Biochemist: The site on Essential protein Yae1 N-terminal domain-containing protein, from Dialister sp., mixes greasy methionines and leucines with charged side chains and backbone polar groups. How does a binder cover the first without stranding the rest away from water? We start from a 65-residue minibinder.

Target: MELQKYKTEGMQEGIEIGMKQGMEKGMEKGMEKGMEKGMEKKGRTVIMNLLKLNMPIDNIAAATESPIPYVKEIAREAGYSV

Starting design: MTEKEKLLLDAMEYTEQMFPLKYKRIEKESPNSGEAEAQKLKANKTLGELFKSFGKIAVRIAKEQ

A model of the two together, with the target as the first chain:
């Protein structure tokens, strides 16, 4: 009875770990796909918003994972000194 | 909440969403686990610096109110 309890606890823990890992992986995968598509559309908007907030260009590029020349072009188009 | 505060929070959320994707690419594209760890440490430092910048902007916005 004591050994059966230890087996059951080990199996239950393995099931819980497996379910948690599966949920985390599925959520990560779905978030990755959705975020890749949405990020391309939203990236320009976020760059514009951070320019309005006077964030330095280099930090904007890092925050949006965008090339610095791209951020500078957007800033120039919007009338900011680059 | 003010317009500037909304813009800042939206940008912080965007950055927070971008970095998990960056870590995923580092894992996929690194030739070995040592290089992956080095790139993750660099990314972590960048993220910390970005959130310091967000904090400075948040304080500036609060002072403008």
């Amino acid at each position: 009875m004591e050994l059966q309890k230890y087996k059951t606890e080990g199996m239950q823990e393995g099931i819980e770990i497996g379910m948690k890992q599966g949920m985390e992986k599925g959520m990560e995968k779905g978030m990755e796909k959705g975020m890749e598509k949405g990020m391309e559309k939203k990236g320009r908007t976020v760059i514009m918003n951070l320019l309005k907030l006077n964030m330095p260009i280099d930090n904007i590029a890092a925050a949006t994972e965008s090339p610095i020349p791209y951020v500078k072009e957007i800033a120039r188009e919007a009338g900011y000194s680059v | 909440m003010t317009e500037k505060e909304k813009l800042l929070l939206d940008a912080m959320e965007y950055t927070e969403q971008m970095f998990p994707l960056k870590y995923k690419r580092i894992e996929k594209e690194s030739p070995n686990s040592g290089e992956a760890e080095a790139q993750k440490l660099k990314a972590n430092k960048t993220l910390g610096e970005l959130f310091k910048s967000f904090g400075k902007i948040a304080v500036r916005i609060a002072k403008e109110q």

Structural biologist: We can take it round by round, comparing each variant with the best so far, the working design. The structures and outcomes are all computed predictions, plausible but unconfirmed by measurement.

Biochemist: Would Leu21Glu, in the binder's first helix, be a step backward?

Structural biologist: Yes, predicted binding worsens. Leucine rests against target Met35, whereas glutamate finds no lasting partner. The binder shifts, bringing its Phe51 against target Met11. A charge probably suits this greasy spot poorly, so leucine stays.

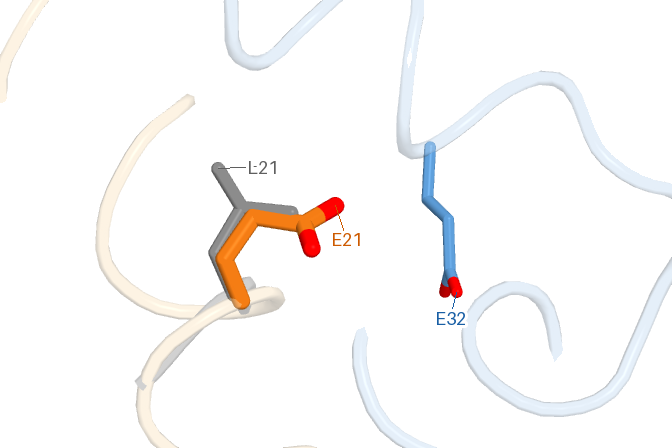
Leu21Glu near target Glu32, with the old binder overlaid on the new pose, the old side chain gray, the new one orange and target residues blue. These views use one predicted model apiece and draw its polar contacts as dashes; some don't hold up in repeat predictions, and the text doesn't count them.

Biochemist: Judge the Met18Arg variant: does binding to the target drop?

Structural biologist: Yes, it is predicted to drop. Arginine keeps methionine's contacts with target Met39 and Glu65 and adds a salt bridge to the latter, but the pose moves. The ion pair may not repay the cost of putting a charge beside Met39.

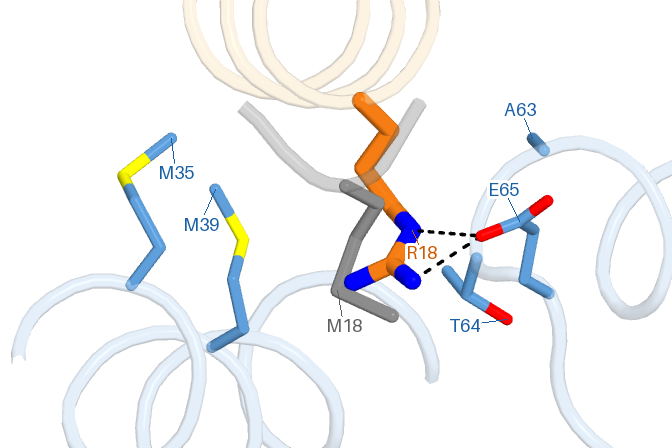
Met18Arg with target Met35, Met39, Ala63, Thr64 and Glu65.

Biochemist: Would Asp10Asn tighten or loosen the grip?

Structural biologist: Loosen it sharply, the predictions say. Aspartate forms a salt bridge with target Lys42, while neutral asparagine only grazes target Val46. Binder Leu7 gains contact with target Lys52, to little avail. Aspartate and asparagine are similar in size, so the lost charge is the likely cause.

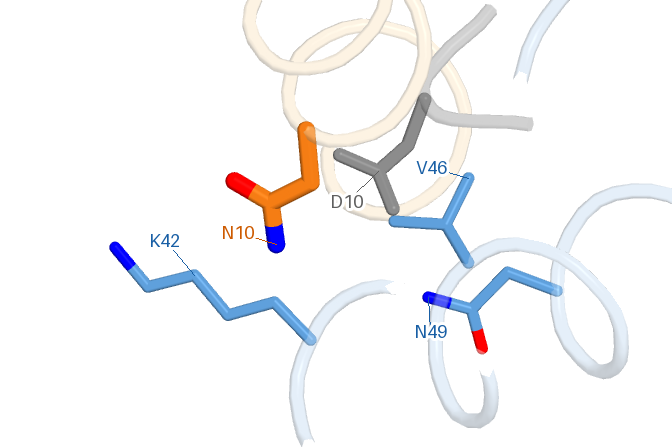
Asp10Asn with target Lys42, Val46 and Asn49.

Biochemist: Would Leu7Met set this binder back?

Structural biologist: No, it is a predicted step forward. Leucine touches target Asn49; with a shift in pose, methionine also reaches target Lys52 and Leu53. Its longer, flexible chain seems to lie better along that helix. Met7 enters the working design.

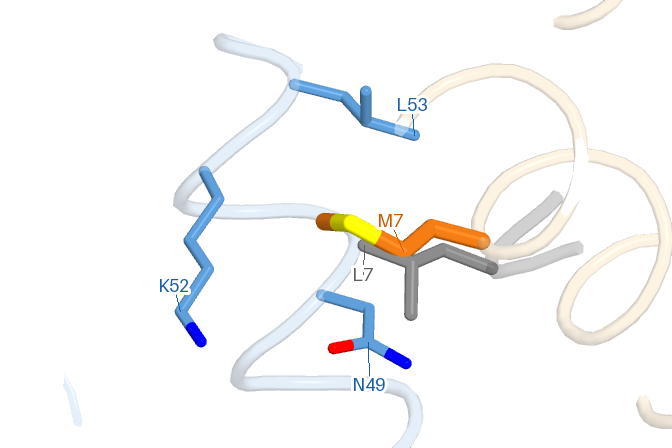
Leu7Met with target Asn49, Lys52 and Leu53.

Biochemist: Judge Lys4Trp, Lys22Arg, Phe54Val and Arg60Asn together: does binding drop?

Structural biologist: Yes, predicted binding drops steeply. In the working design, Lys4 lies against target Leu53, Lys22 pairs with target Glu65, Phe54 meets target Met55, and Arg60 hydrogen-bonds to the backbone of target Leu53. The variant cannot be placed reliably, so its contacts are unknown and no single edit takes the blame.

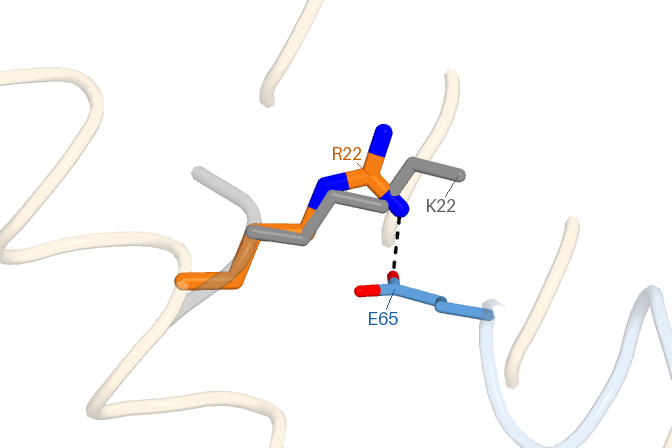
Lys22Arg with target Glu65.

Biochemist: Would Ala11Val, Gln17Val, Arg25His and Ile61Tyr tighten or loosen the hold?

Structural biologist: Loosen it greatly, as modelled. Binder Ala11 sits against target Leu50, and Arg25 forms a salt bridge with target Glu65. Binder Gln17 and Ile61 only brush target Met39 and Leu53, respectively. Crowding at position 11 or a lost charge could contribute, but the variant's placement is too uncertain to tell.

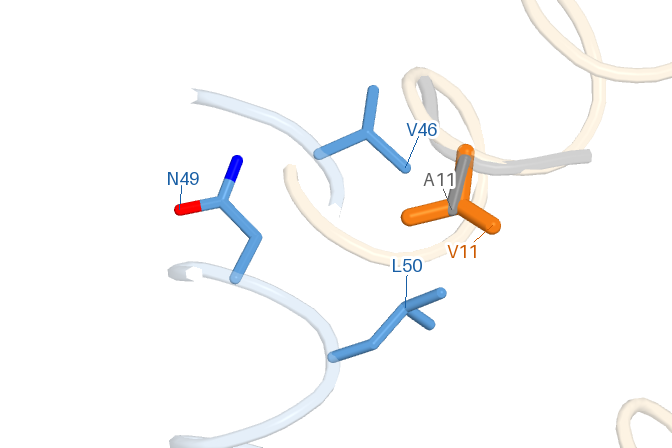
Ala11Val, overlaid on the earlier pose, with target Val46, Asn49 and Leu50.

Biochemist: Would Phe19Tyr be a step backward?

Structural biologist: No, predicted binding improves. Phenylalanine hardly reaches target Ala62, whereas tyrosine hydrogen-bonds to its backbone. The added hydroxyl probably turns an underused ring into an anchor. The working design now carries Met7 and Tyr19.

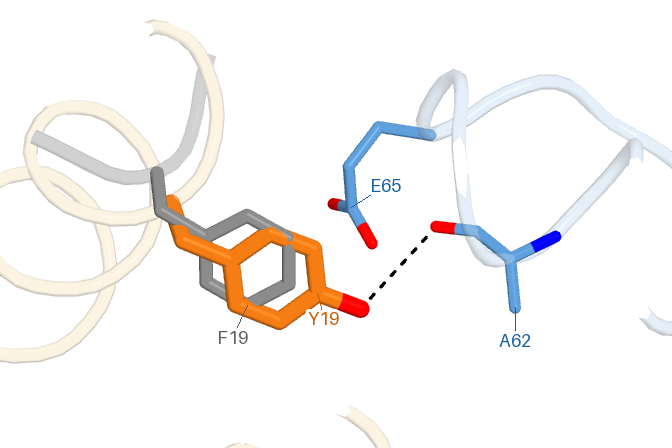
Phe19Tyr with target Ala62 and Glu65.

Biochemist: Take the Leu8Met variant: does binding fall?

Structural biologist: Yes, it is expected to fall. Binder Leu8 nestles against target Leu53, but methionine only skims it, and the pose changes. Branched leucine may fill this space better, so the swap that helps at position 7 fails next door.

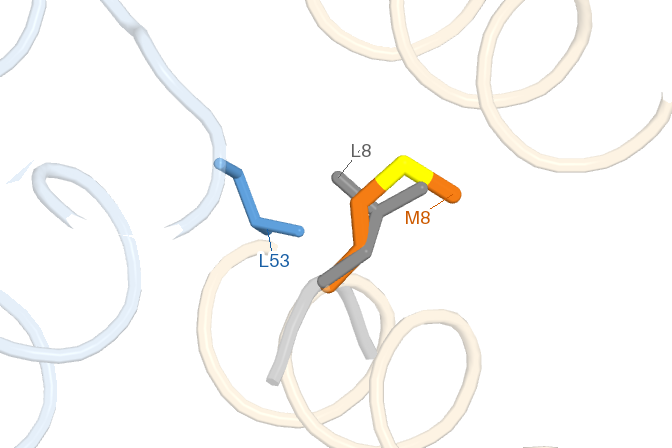
Leu8Met with target Leu53, the old binder overlaid on the new pose.

Biochemist: Would Tyr14Phe tighten or loosen the grip?

Structural biologist: Neither, on the predictions. Both rings lie across target Lys42, Gly43, Val46 and Thr64. Phenylalanine gives up the hydrogen bond to the backbone of target Met39 but still touches that residue, suggesting that the ring does most of the work. The working design keeps tyrosine.

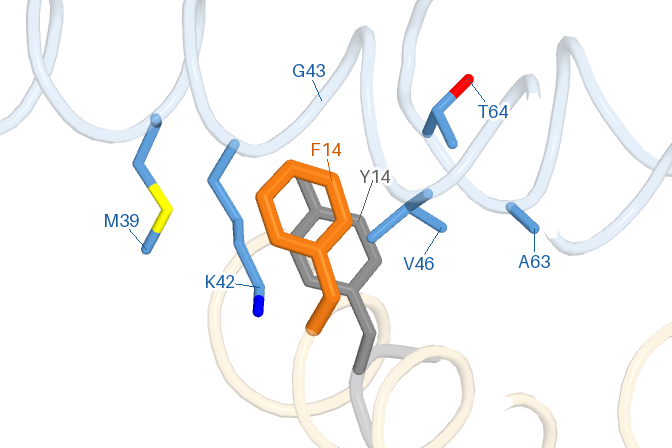
Tyr14Phe with target Met39, Lys42, Gly43, Val46, Ala63 and Thr64.

Biochemist: Would Ile57Asp, in the second helix, be a step backward?

Structural biologist: Yes, predicted binding worsens greatly. Isoleucine covers target Leu53 and Met55, while aspartate scarcely meets Met55, and binder Ile61 now leans on target Leu53. A carboxylate is costly to strip of water, and this nonpolar patch presumably offers little in return.

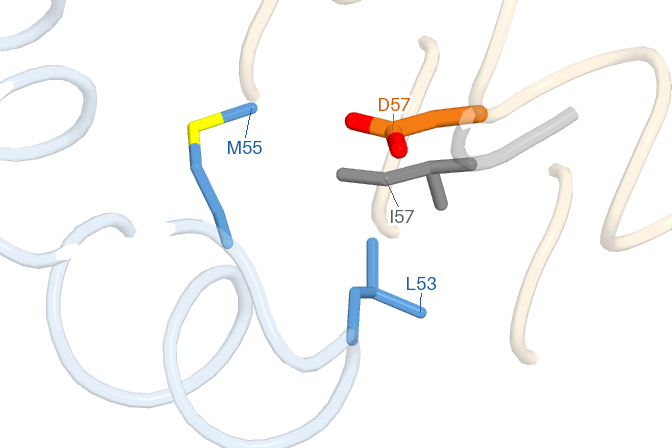
Ile57Asp with target Leu53 and Met55.

Biochemist: Judge Asp10Glu: does binding drop?

Structural biologist: No, computed binding holds steady, and aspartate stays. Glutamate rests against target Lys42 without the salt bridge. Set beside the asparagine result, this suggests that a negative charge near that lysine matters more than one exact pairing geometry.

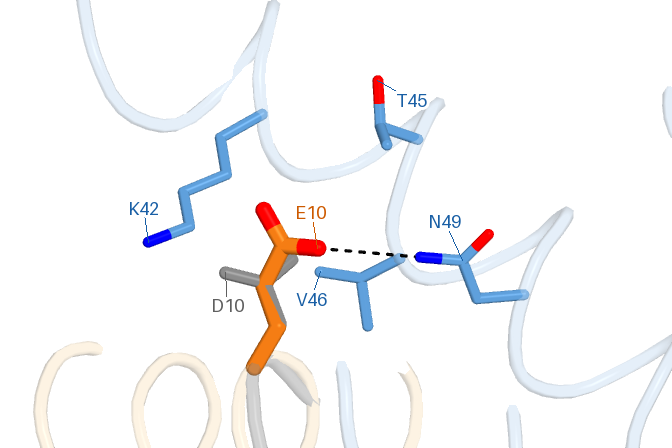
Asp10Glu with target Lys42, Thr45, Val46 and Asn49, the old binder overlaid on the new pose.

Biochemist: Would Phe54Tyr strengthen or weaken the hold?

Structural biologist: Likely neither, as modelled. Either ring sits against target Met55, and the hydroxyl picks up no hydrogen bond to the target. That may be why it adds nothing here, unlike at position 19. Phenylalanine remains.

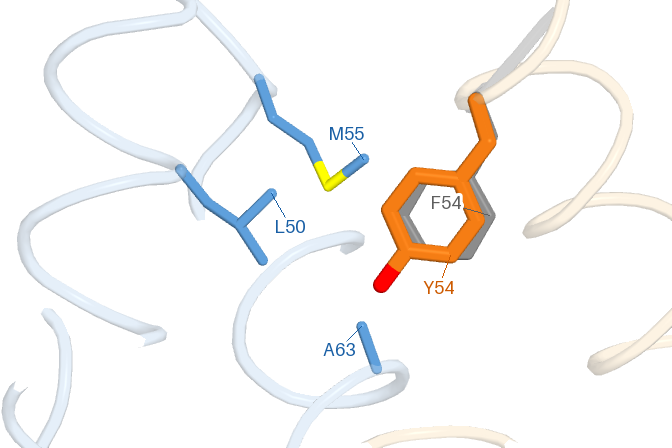
Phe54Tyr with target Leu50, Met55 and Ala63.

Biochemist: Would Tyr14His be a setback?

Structural biologist: Yes, binding is predicted to worsen. Histidine touches target Met39, Lys42, Val46 and Thr64, but loses the backbone hydrogen bond and the contact with target Gly43. Since phenylalanine manages without that bond, the smaller, more polar ring is the likelier problem.

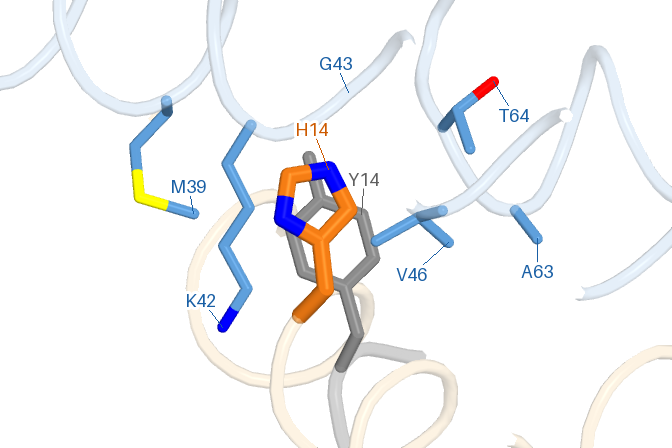
Tyr14His with target Met39, Lys42, Gly43, Val46, Ala63 and Thr64.

Biochemist: Judge Leu50Gln in the binder's second helix: does binding drop?

Structural biologist: Yes, the predicted drop is large. Leucine covers target Asn59, Ala62 and Ala63. Glutamine keeps the alanines and hydrogen-bonds to the Ala62 backbone, but binder Tyr19 loses its own bond there. The pose shifts, and binder Phe54 meets target Ala63. The edit appears to sacrifice nonpolar cover merely to exchange one hydrogen bond for another.

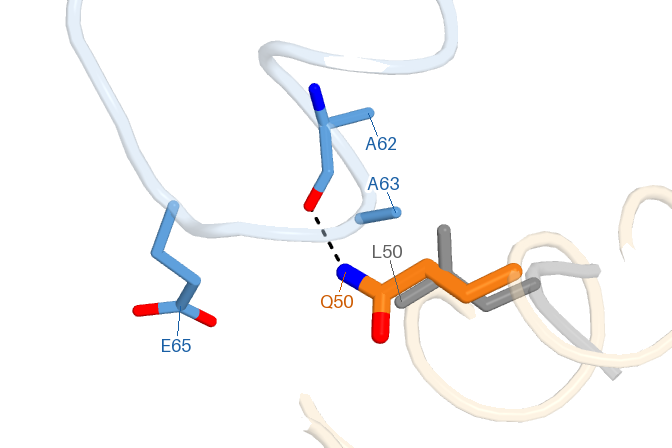
Leu50Gln with target Ala62, Ala63 and Glu65, the old binder overlaid on the new pose.

Biochemist: Would Ala11His, Lys22His, Leu50Tyr and Ile57Met tighten or loosen the grip?

Structural biologist: Loosen it severely, by prediction. In the working design, Ala11 meets target Leu50, Lys22 pairs with target Glu65, Leu50 covers target Asn59, Ala62 and Ala63, and Ile57 covers target Leu53 and Met55. No dependable arrangement emerges for the variant. Added bulk and lost charge are both plausible causes, but they cannot be separated.

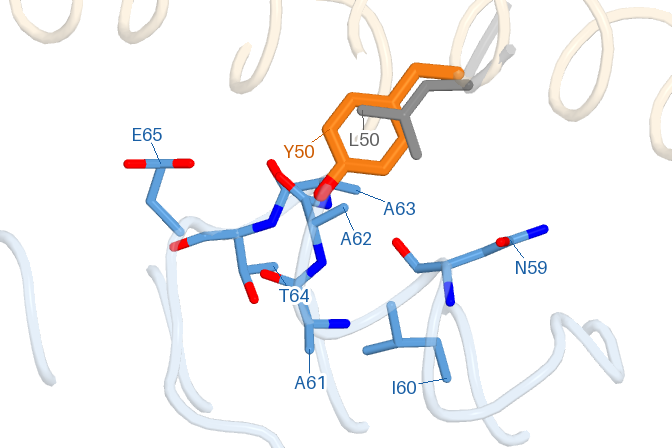
Leu50Tyr, overlaid on the earlier pose, with target residues Asn59 through Glu65.

Biochemist: Would Ser53Ile be a step backward?

Structural biologist: No, the prediction is more like standing still. Serine hydrogen-bonds to target Asn59, while isoleucine lies against both Asn59 and target Met55. The added packing may just offset the lost bond. Serine stays in the working design.

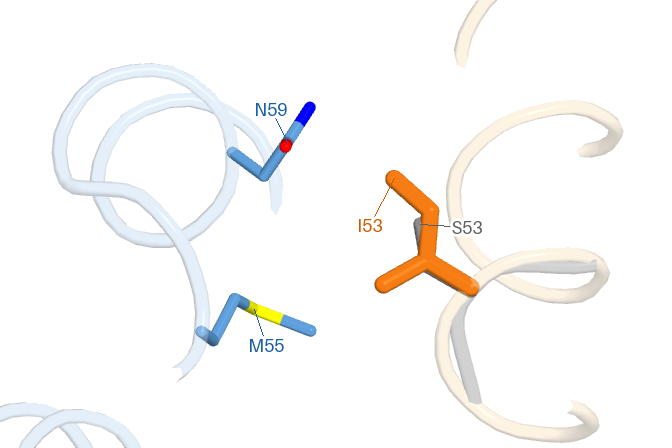
Ser53Ile with target Met55 and Asn59, the old binder overlaid on the new pose.

Biochemist: Judge Tyr14Phe, Gln17Met, Leu21Met and Ser53Leu together: does binding drop?

Structural biologist: No, predicted binding climbs, and all four join the working design. Binder Gln17 has no stable partner and Leu21 by now only grazes target Met39, whereas both methionines settle against it. Phe14 also touches Met39, dropping the hydrogen bond but keeping the ring's other contacts. Binder Leu53 trades serine's hydrogen bond for packing against target Met55 and Asn59, and binder Thr15 gains packing against target Ala63. Broader nonpolar cover is a reasonable explanation, but only Tyr14Phe appears alone, with no clear effect, so the credit belongs to the set.

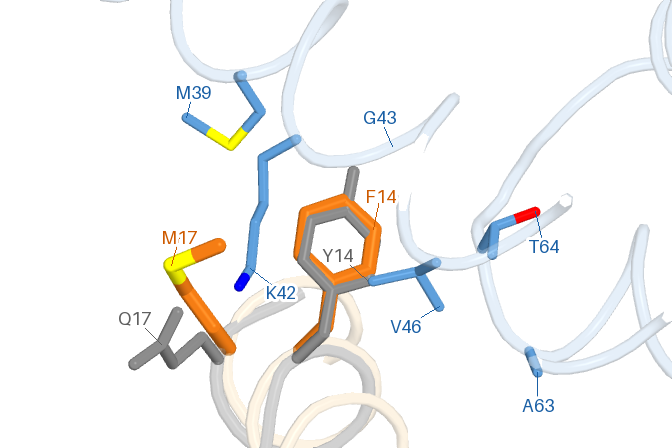
Tyr14Phe and Gln17Met with target Met39, Lys42, Gly43, Val46, Ala63 and Thr64.

Biochemist: Would Met7Tyr, Phe14Met, Lys22Ile and Arg25Val tighten or loosen the hold?

Structural biologist: Loosen it a great deal, as computed. Binder Met7 spans target Asn49, Lys52 and Leu53, Phe14 covers the patch around target Gly43, and Lys22 and Arg25 form salt bridges with target Glu65. Removing the ring at position 14 and both charges could be costly, though without a trustworthy pose the cause stays open. None of these edits is kept.

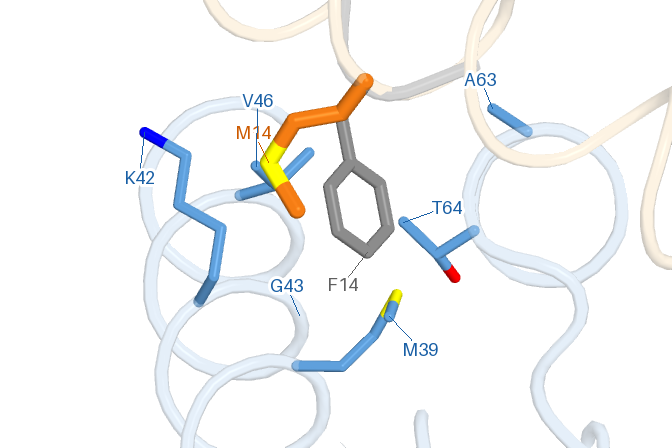
Phe14Met, overlaid on the earlier pose, with target Met39, Lys42, Gly43, Val46, Ala63 and Thr64.

Biochemist: Which design comes out best overall?

Structural biologist: The one carrying Leu7Met, Tyr14Phe, Gln17Met, Phe19Tyr, Leu21Met and Ser53Leu. Its predicted binding is far better than the starting design's, and its interface is modelled with confidence.

Final design: MTEKEKMLLDAMEFTEMMYPMKYKRIEKESPNSGEAEAQKLKANKTLGELFKLFGKIAVRIAKEQ

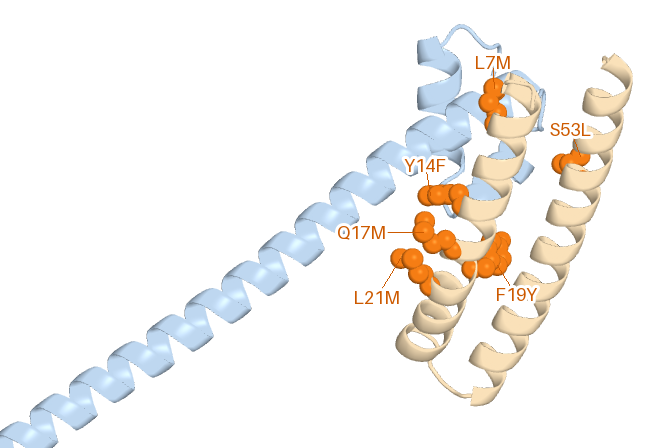
The whole final complex, with the target pale blue, the binder pale orange and side chains that differ from the start as orange spheres.

Biochemist: So what does this target want from a binder?

Structural biologist: The predictions favor broad nonpolar cover from both helices. On the first, that means phenylalanine or tyrosine at position 14, with Met7 and Leu8 against target Leu53 and small Ala11 against target Leu50. Methionines at 17, 18 and 21 gather around target Met39, though the evidence for Ala11, Met17 and Met21 comes only from combined edits. On the second helix, binder Leu50 and Ile57 appear central, position 54 accepts phenylalanine or tyrosine, and position 53 tolerates serine or a branched nonpolar side chain.

They also favor a few well-placed polar groups: an acid at position 10 near target Lys42, and Tyr19 reaching the backbone of target Ala62. Binder Thr15 and Arg60 add hydrogen bonds to the target backbone, and Lys22 and Arg25 pair with target Glu65, although no round isolates their worth.

They disfavor neutralizing position 10, putting histidine at 14 or methionine at 8, and placing charged or polar side chains at 18, 21, 50 or 57. On this surface, a new salt bridge or hydrogen bond seems a poor bargain when it costs a well-fitted nonpolar side chain.